Substitutions in a minibinder against bacterial tRNA (cytidine(34)-2'-O)-methyltransferase

Target methyltransferase: MRLALYQPDIPQNLGAAIRLTGALEVALDIIEPCGFPLNDKAIRRSAMDYGDCAIVSHHAGWSDFLASVRLNPAARLVLFTTRSAAPYCDFAFEPEDVLLMGRESAGVPDEVHAAADHRLFIPISARARSINVITAAAMGLGEALRQTSGFPRRVL

Starting binder, 93 residues: GVTAEEVARIIQRHLRSKGYDADAKVEIDRNPKTGKLVVFYIIEIRNVDVAENAKKIMRDLEDLLGYPLKNMVAGSKLYVFEEDPKVEVTESR

In silico complex, binder last:
């Protein structure tokens, strides 16, 4: 199970994703460009703040990321989107699934949407417009890890 | 005691003996929130997928060194670190 962020442009959401995936022992893929640099100093700062056991891979662009996913025939690209999507609660997740989140304000381009193997949405109130992208990621990961028995075991 | 640079060389030699194309370096930071020193062993490994191997490598390094360590993977680099380090450190400048 992996989480991927398409071109994150809000640093607070990337920090939240690093914390979330680190805590859940899930790898995080960042599809560049980002709105901030990911040099050694920025990584060390993130590690001190958020990152015990975090696994972060960054990709120069969409094509590099997609190629990496397609190298594993068991991996399925599962996009969270409101366009032409099914409810995530009805979906059967697999251990090698890659959950893809779009940009906060702009989602993903049509190329990315078309490349996804599955498209899911989180059912929310008709009165709500959207939920935070990392909140959606946490809900999706929570269900995917529940179905696949992928949650880390707590040591007392 | 043992210095951070000596630990980095021990890590590098050990990983190379296991077949990893590894280079280790040391960075010393101060956590701005806690004020504590943090030693980073930044290990670049060029012949394996670091993300896929990090858990195995970390278990091996913790066995080698005899104490738990924190880690973060970013690209081809494994950032191994401890706050309030047990090793001797010399702050540069």
């Amino acid at each position: 199970m992996r989480l991927a962020l398409y071109q994150p442009d809000i640093p607070q959401n990337l920090g939240a994703a690093i914390r979330l995936t680190g805590a859940l022992e899930v790898a995080l893929d960042i599809i560049e460009p980002c709105g901030f640099p990911l040099n050694d100093k920025a990584i060390r700062r993130s590690a001190m703040d958020y990152g015990d056991c975090a696994i972060v891979s960054h990709h120069a662009g969409w094509s590099d990321f997609l190629a990496s996913v397609r190298l594993n025939p068991a991996a399925r690209l599962v996009l969270f989107t409101t366009r032409s999507a099914a409810p995530y609660c009805d979906f059967a997740f697999e251990p090698e699934d890659v959950l893809l989140m779009g940009r906060e304000s702009a989602g993903v381009p049509d190329e990315v949407h078309a490349a996804a193997d599955h498209r899911l949405f989180i059912p929310i109130s008709a009165r709500a417009r959207s939920i935070n992208v990392i909140t959606a990621a946490a809900m999706g990961l929570g269900e995917a890890l529940r179905q696949t028995s992928g949650f880390p075991r707590r040591v007392l | 005691g043992v210095t951070a640079e000596e630990v980095a060389r021990i890590i590098q030699r050990h990983l190379r003996s296991k077949g990893y194309d590894a280079d280790a370096k040391v960075e010393i930071d101060r956590n701005p929130k806690t004020g504590k020193l943090v030693v980073f062993y930044i290990i670049e490994i060029r012949n394996v997928d670091v993300a896929e191997n990090a858990k195995k490598i970390m278990r091996d390094l913790e066995d080698l060194l005899g104490y738990p360590l924190k880690n973060m993977v970013a690209g081809s680099k494994l950032y191994v670190f401890e706050e309030d380090p047990k090793v001797e450190v010399t702050e540069s400048r």

The target site comprises a helical stretch from D40 to D49, the following loop and strand, and I18 from another helix. Strand 3 of the binder runs alongside target C53 to V56, forming backbone hydrogen bonds. The face of the binder's sheet covers target I43, R44, A47 and M48, with salt bridges to target D40, R44 and D49. Every structure here is predicted, and every binding outcome is inferred from those models without experimental measurement. Each mutant is made from, and compared with, the current lead, initially the starting binder.

(1) D29F and A74L are made together. Binder D29, on strand 1, forms a salt bridge with target R44 and lies against R44 and M48, while binder A74, on strand 3, touches target I43. Predicted binding is much weaker, and neither substitution is kept. The mutant cannot be placed reliably on the target, so contacts offer no explanation; a lost charge pair and crowding by leucine are both possible.

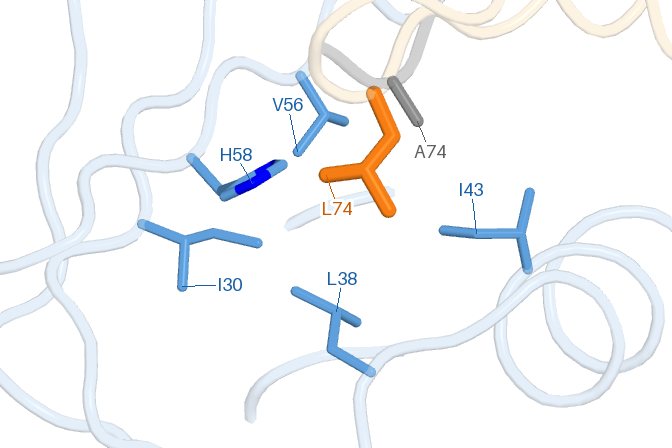
Binder A74L near target I43, V56 and H58, with the old side chain in gray, the new one in orange and target residues in blue. These views use one predicted model apiece and draw its polar contacts as dashes; the text counts only contacts that most of the models share.

(2) K70N and N71S alter strand 3, where binder K70 rests against target D52 and binder N71 shares a backbone hydrogen bond with target C53. The pair is predicted to be deleterious and is dropped. N70 still meets target D52, but S71 loses the hydrogen bond and only grazes target A54, suggesting that this end of the strand pairing loosens.

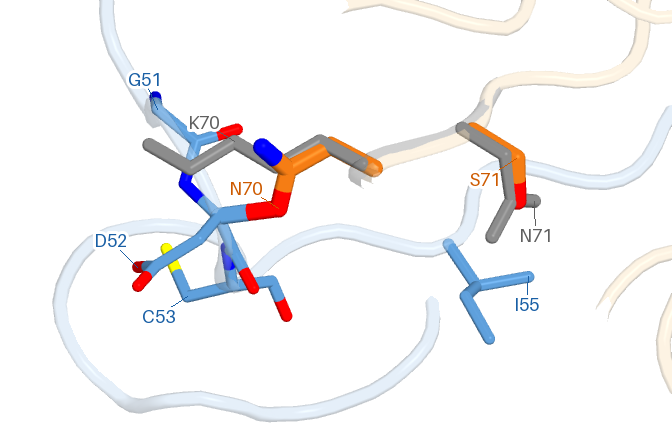
Binder K70N and N71S beside target D52, C53 and I55, with the old binder superposed on the new pose.

(3) D29L replaces the binder's salt-bridge partner for target R44, and M72I changes a strand 3 residue nestled among target I18, I43, S46, A47 and A54. The combination is computed to be highly unfavorable, and the current lead stands. No dependable model of the complex emerges. Branched isoleucine may fit the pocket less well than flexible methionine, but its effect cannot be separated from the loss of aspartate.

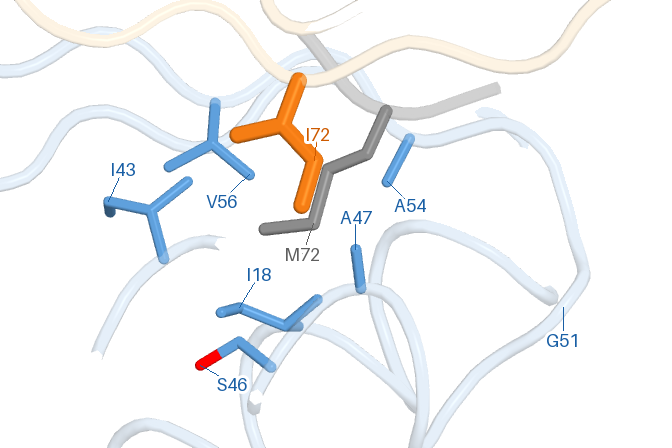
Binder M72I among target I18, I43, S46, A47 and A54.

(4) V38F enlarges a strand 2 residue touching target M48, and K77N replaces a strand 4 lysine paired with target D40. Predicted binding is reduced, so both are discarded. F38 still touches target M48, but N77 has no stable partner. The salt bridges from binder K25 to target D40 and binder K33 to target D49 also disappear, as does the contact of binder M72 with target I43. Poorer charge pairing is a plausible cause.

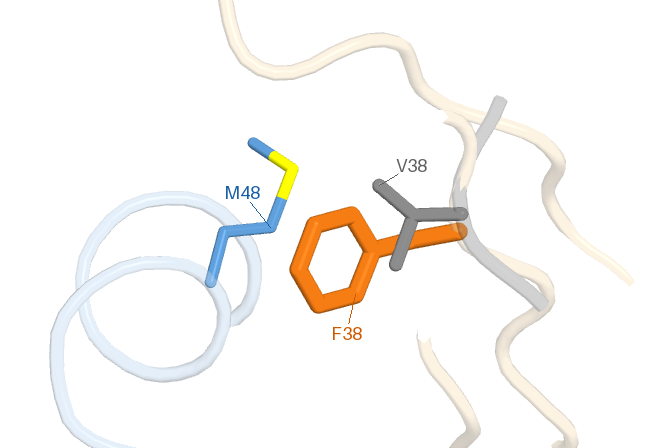
Binder V38F next to target M48.

(5) N71W is made alone, at the binder residue whose backbone bonds to target C53. It is predicted to strengthen binding, and this mutant becomes the current lead. W71 keeps that bond, adds a backbone hydrogen bond to target D52 and lies against target C53 and I55, although binder M72 loses touch with target S46. The broad indole ring probably reinforces the strand pairing by covering nonpolar surface that a small polar side chain leaves open.

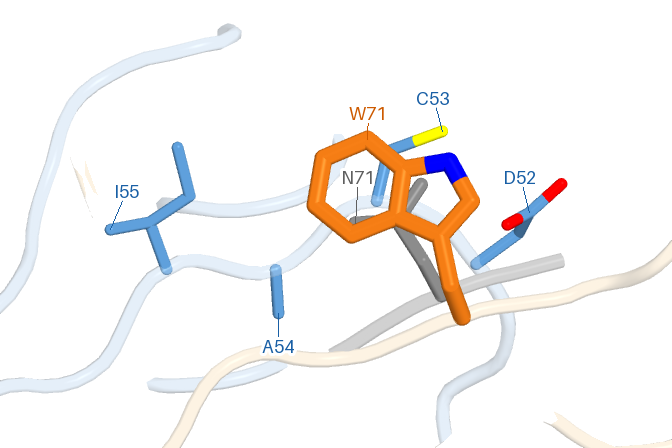
Binder N71W alongside target D52, C53, A54 and I55.

(6) D29I is combined with F81Y. Binder D29 contacts target R44 and M48, and binder F81, on strand 4, sits against target A47. Predicted binding is greatly reduced, and the pair is not retained. I29 keeps only the contact with target M48, and binder P32 loses target R45. Y81 stays on target A47 and gains a hydrogen bond to its backbone, which makes the broken salt bridge to target R44 the likelier cause.

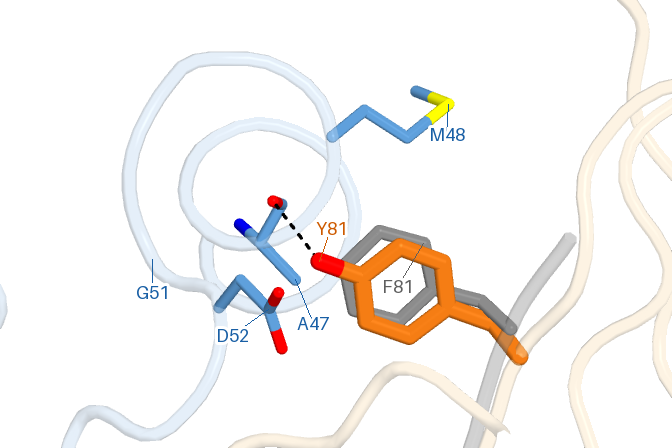
Binder F81Y with target A47, M48, G51 and D52.

(7) I42V and A74G each shorten a binder side chain: I42, on strand 2, only brushes target R44, and A74 rests on target I43. Predicted binding is essentially unchanged, and the current lead is kept. V42 remains marginal, and G74 makes only glancing contact with target I43, V56 and H58. Binder M72 regains target S46 while binder D29 packs less against target R44, so small gains and losses may cancel.

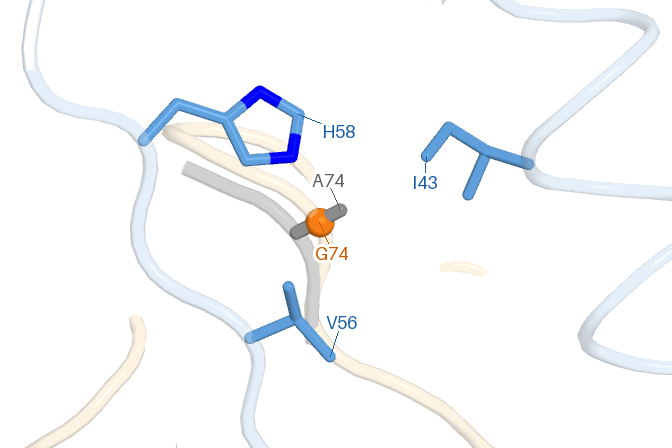
Binder A74G facing target I43, V56 and H58.

(8) K33G and K77E replace binder lysines that form salt bridges with target D49 and D40, respectively. Together they are predicted to be strongly deleterious and are rejected. The bound arrangement is too uncertain for contacts to be assigned. A reasonable inference is that glutamate repels target D40, while glycine gives up a charge pair and makes its loop more flexible.

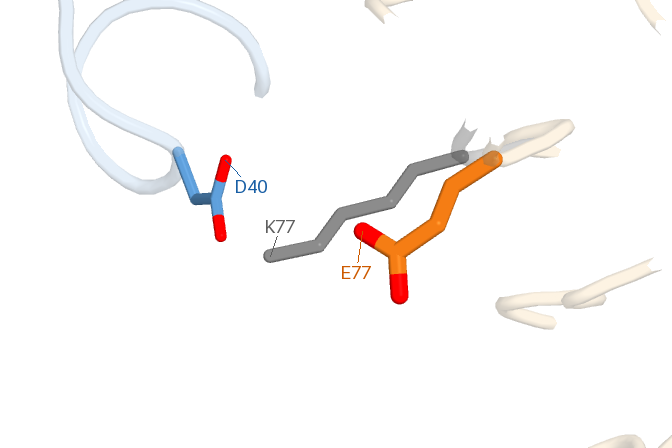
Binder K77E opposite target D40.

(9) Y79M changes a strand 4 tyrosine that hydrogen-bonds to target D40 and lies across target I43 and R44. Predicted binding is weaker, so tyrosine stays. M79 holds only target I43. Binder K25 loses its salt bridge to target D40 and binder A74 loses target I43, though binder M72 gains target V56. Tyrosine seems to suit this spot because it offers both a ring for packing and a hydroxyl for the carboxylate.

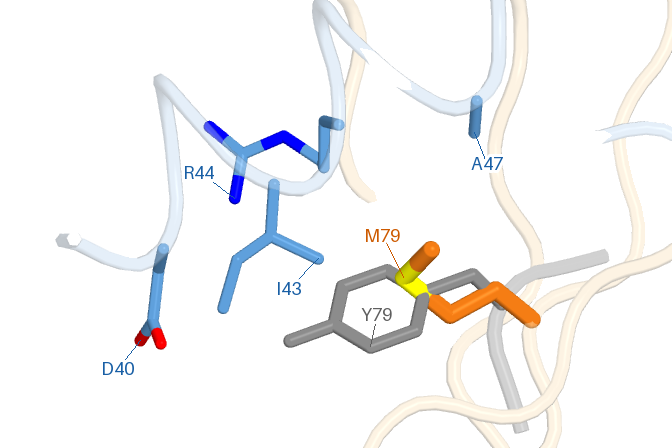
Binder Y79M against target D40, I43, R44 and A47.

(10) D29N neutralizes the binder aspartate paired with target R44, and F40I replaces a strand 2 ring that covers target R44, A47 and M48. The pair is predicted to weaken binding greatly and is set aside. Both new residues touch only target M48, and binder K25, N31 and P32 lose contacts. Binder E27 now forms a salt bridge with target R44, but this apparently cannot make up for the reduced coverage of the helix.

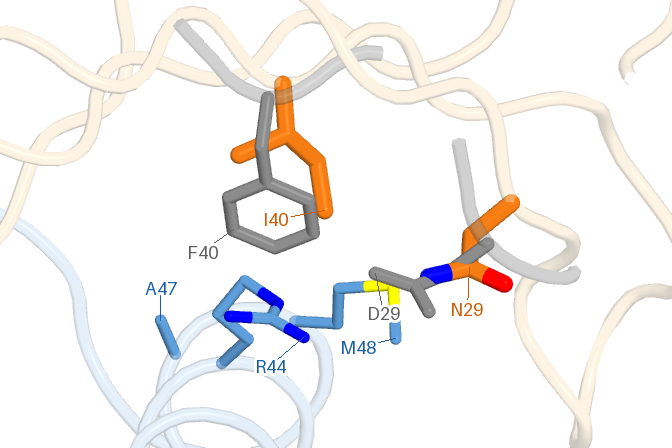
Binder F40I and D29N near target R44, A47 and M48.

(11) M72F puts a ring in place of the binder methionine, which in the current lead touches target I18, A47 and A54. The substitution is computed to be very unfavorable, and methionine is retained. F72 keeps those neighbors and also reaches target I43, G51 and V56, so the contacts alone do not explain the result. A rigid ring may strain a pocket that accommodates a flexible chain.

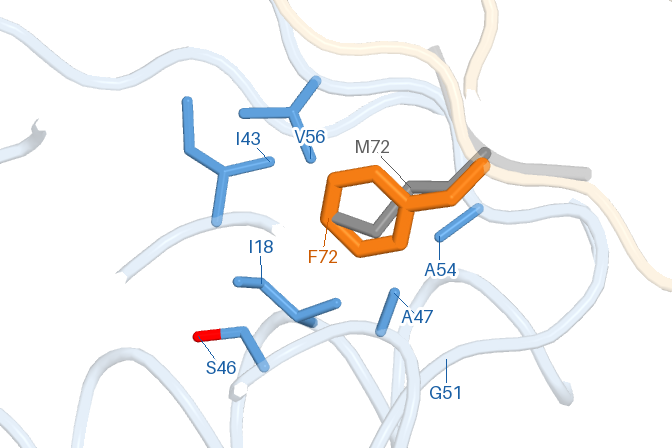
Binder M72F surrounded by target I18, I43, A47, G51, A54 and V56.

(12) Y67R changes a binder loop residue with no persistent target contact, and A74S adds a hydroxyl beside target I43. Predicted binding is improved, and both substitutions enter the current lead. S74 still touches target I43 and now hydrogen-bonds to target H58, whereas R67 finds no lasting partner. The new bond is the more visible explanation, but a contribution from arginine cannot be excluded.

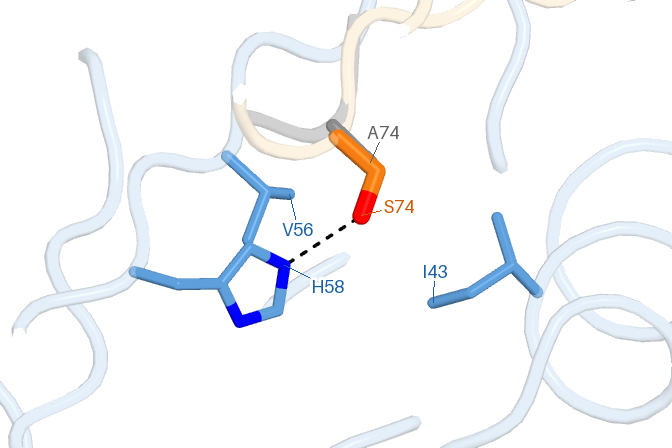
Binder A74S beside target I43, V56 and H58.

(13) D63N removes a charge from binder helix 2, at a position without stable target contact. It is predicted to be neutral and is not carried forward. N63 likewise stays out of the interface, which probably explains why its charge matters little.

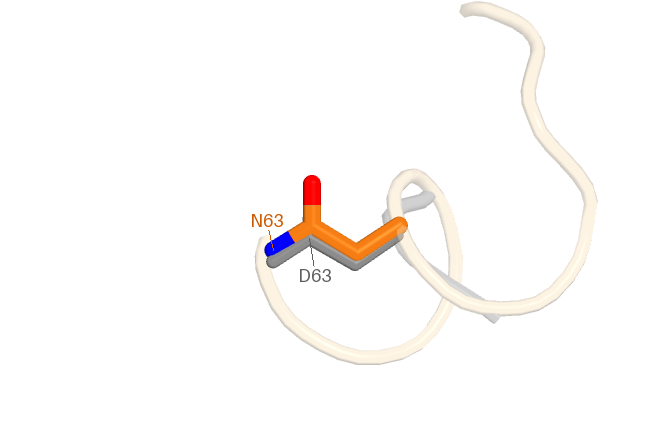
Binder D63N, with no target residue near enough to be drawn.

(14) A54V, at a binder helix 2 position with no consistent target contact, is paired with F81Y, at the ring resting on target A47. This mutant is predicted to be beneficial and becomes the current lead. Binder V54 lightly touches target I55, and Y81 keeps its packing while hydrogen-bonding to the backbone of target A47. That bond may supply the gain, although neither substitution is tested alone. The result also points to D29I as the liability in mutant 6.

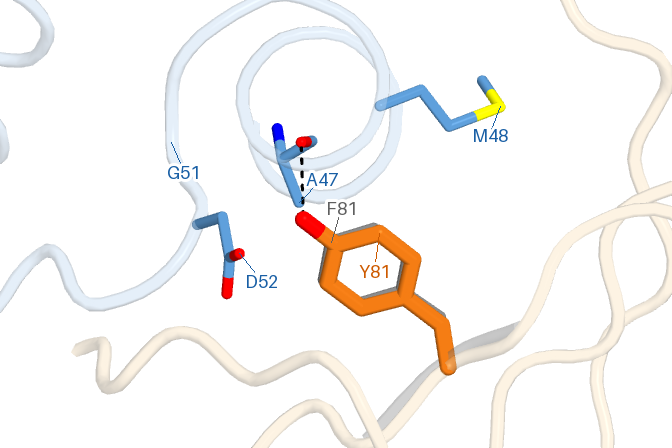
Binder F81Y near target A47, M48, G51 and D52.

(15) F40Q and W71V remove binder aromatic rings, the first covering target R44, A47 and M48 and the second target C53 and I55. Predicted binding is far weaker, and both rings are kept. Q40 trades its packing for a hydrogen bond to target R44. V71 bonds through its backbone to target D52 and A54 but no longer reaches I55. Binder D29 switches its salt bridge to target R45, and binder E27 takes over target R44. The new polar contacts seem a poor exchange for nonpolar burial.

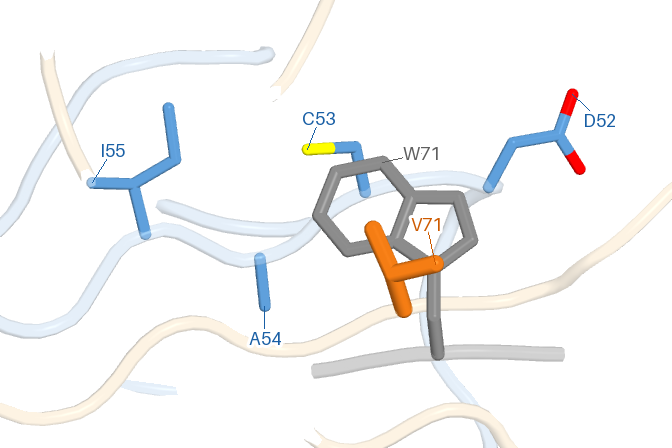
Binder W71V alongside target D52, C53, A54 and I55.

(16) F40Y adds a hydroxyl to the binder ring lying over target R44, A47 and M48. It is predicted to weaken binding sharply and is not adopted. Y40 hydrogen-bonds to the backbone of target R44 but loses A47, and binder D29 again leaves target R44 for R45. Accommodating the hydroxyl probably displaces the ring and disturbs its neighbors.

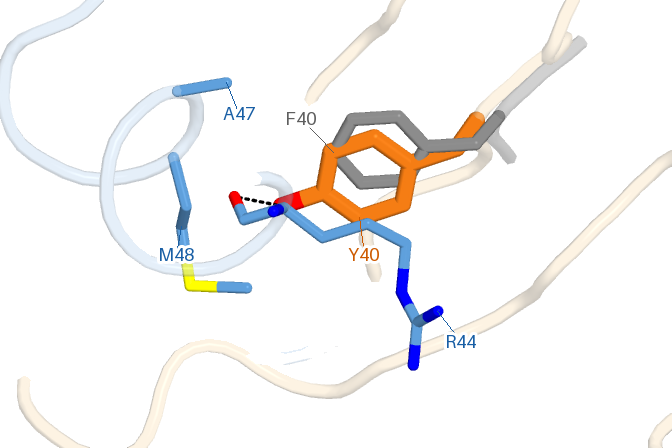
Binder F40Y over target R44, A47 and M48.

(17) F40W places a larger ring on the same patch of target R44, A47 and M48. Predicted binding is greatly reduced, leaving the current lead in place. W40 preserves these contacts and binder N31 gains target M48, while binder D29 and M72 lose packing against target R44 and G51, respectively. Such modest shifts do not fully explain the drop, but together with the other substitutions here they suggest a space closely matched to phenylalanine.

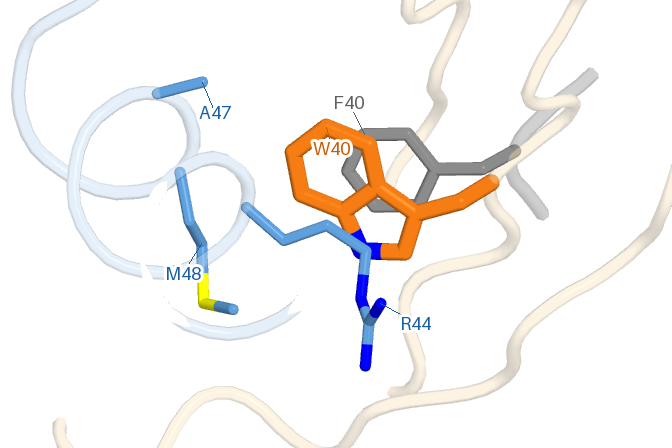
Binder F40W against target R44, A47 and M48.

(18) V38F and S74T add bulk where binder V38 touches target M48 and binder S74 touches target I43 and bonds to H58. The pair is computed to be strongly unfavorable and is discarded. Both positions keep their packing partners, but T74 lacks the hydrogen bond, and binder K33 no longer lies against target D49. The missing bond may matter, as may V38F, which also accompanies a disturbed K33 contact in mutant 4.

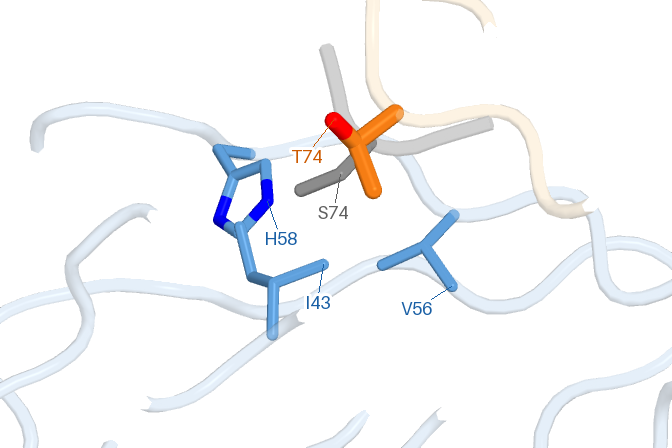
Binder S74T near target I43, V56 and H58.

The best design overall is mutant 14, which carries A54V, Y67R, N71W, A74S and F81Y. Its predicted binding is much stronger than that of the starting binder, and its interface is modelled with confidence.

Final binder: GVTAEEVARIIQRHLRSKGYDADAKVEIDRNPKTGKLVVFYIIEIRNVDVAENVKKIMRDLEDLLGRPLKWMVSGSKLYVYEEDPKVEVTESR

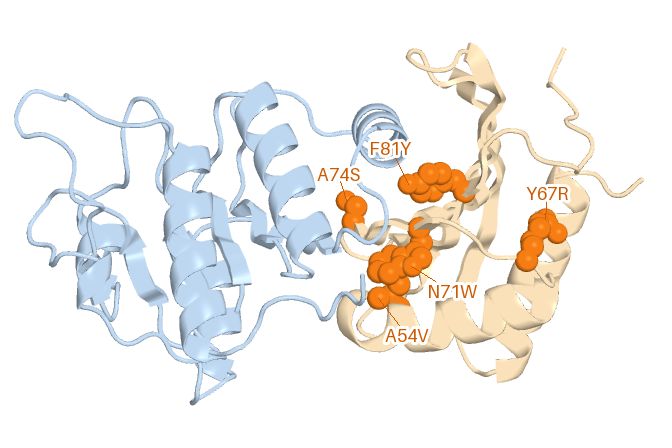
The whole final complex, with the target in pale blue, the binder in pale orange and side chains that differ from the start as orange spheres.

Against this target, the predictions favor a strand whose backbone, at binder positions 71, 73 and the adjoining 75, bonds to target D52 through V56. Along it they favor tryptophan at 71 to cover target C53 and I55, flexible methionine at 72 for the pocket by target I18 and A47, and a small residue at 74, apparently best as a serine that reaches target H58. Over the target helix, they favor phenylalanine at binder position 40, tyrosine at 79 to engage target D40, and probably tyrosine at 81 for the backbone of target A47.

The predictions also favor complementary charges: binder K25 and K77 at target D40, binder D29 at target R44, and binder K33 at target D49. This inference rests on contacts and paired substitutions, as does the case against bulk at binder positions 38 and 74. The clearest changes to avoid are phenylalanine at binder position 72, methionine at 79, and tyrosine or tryptophan at 40, each of which is predicted to weaken binding on its own.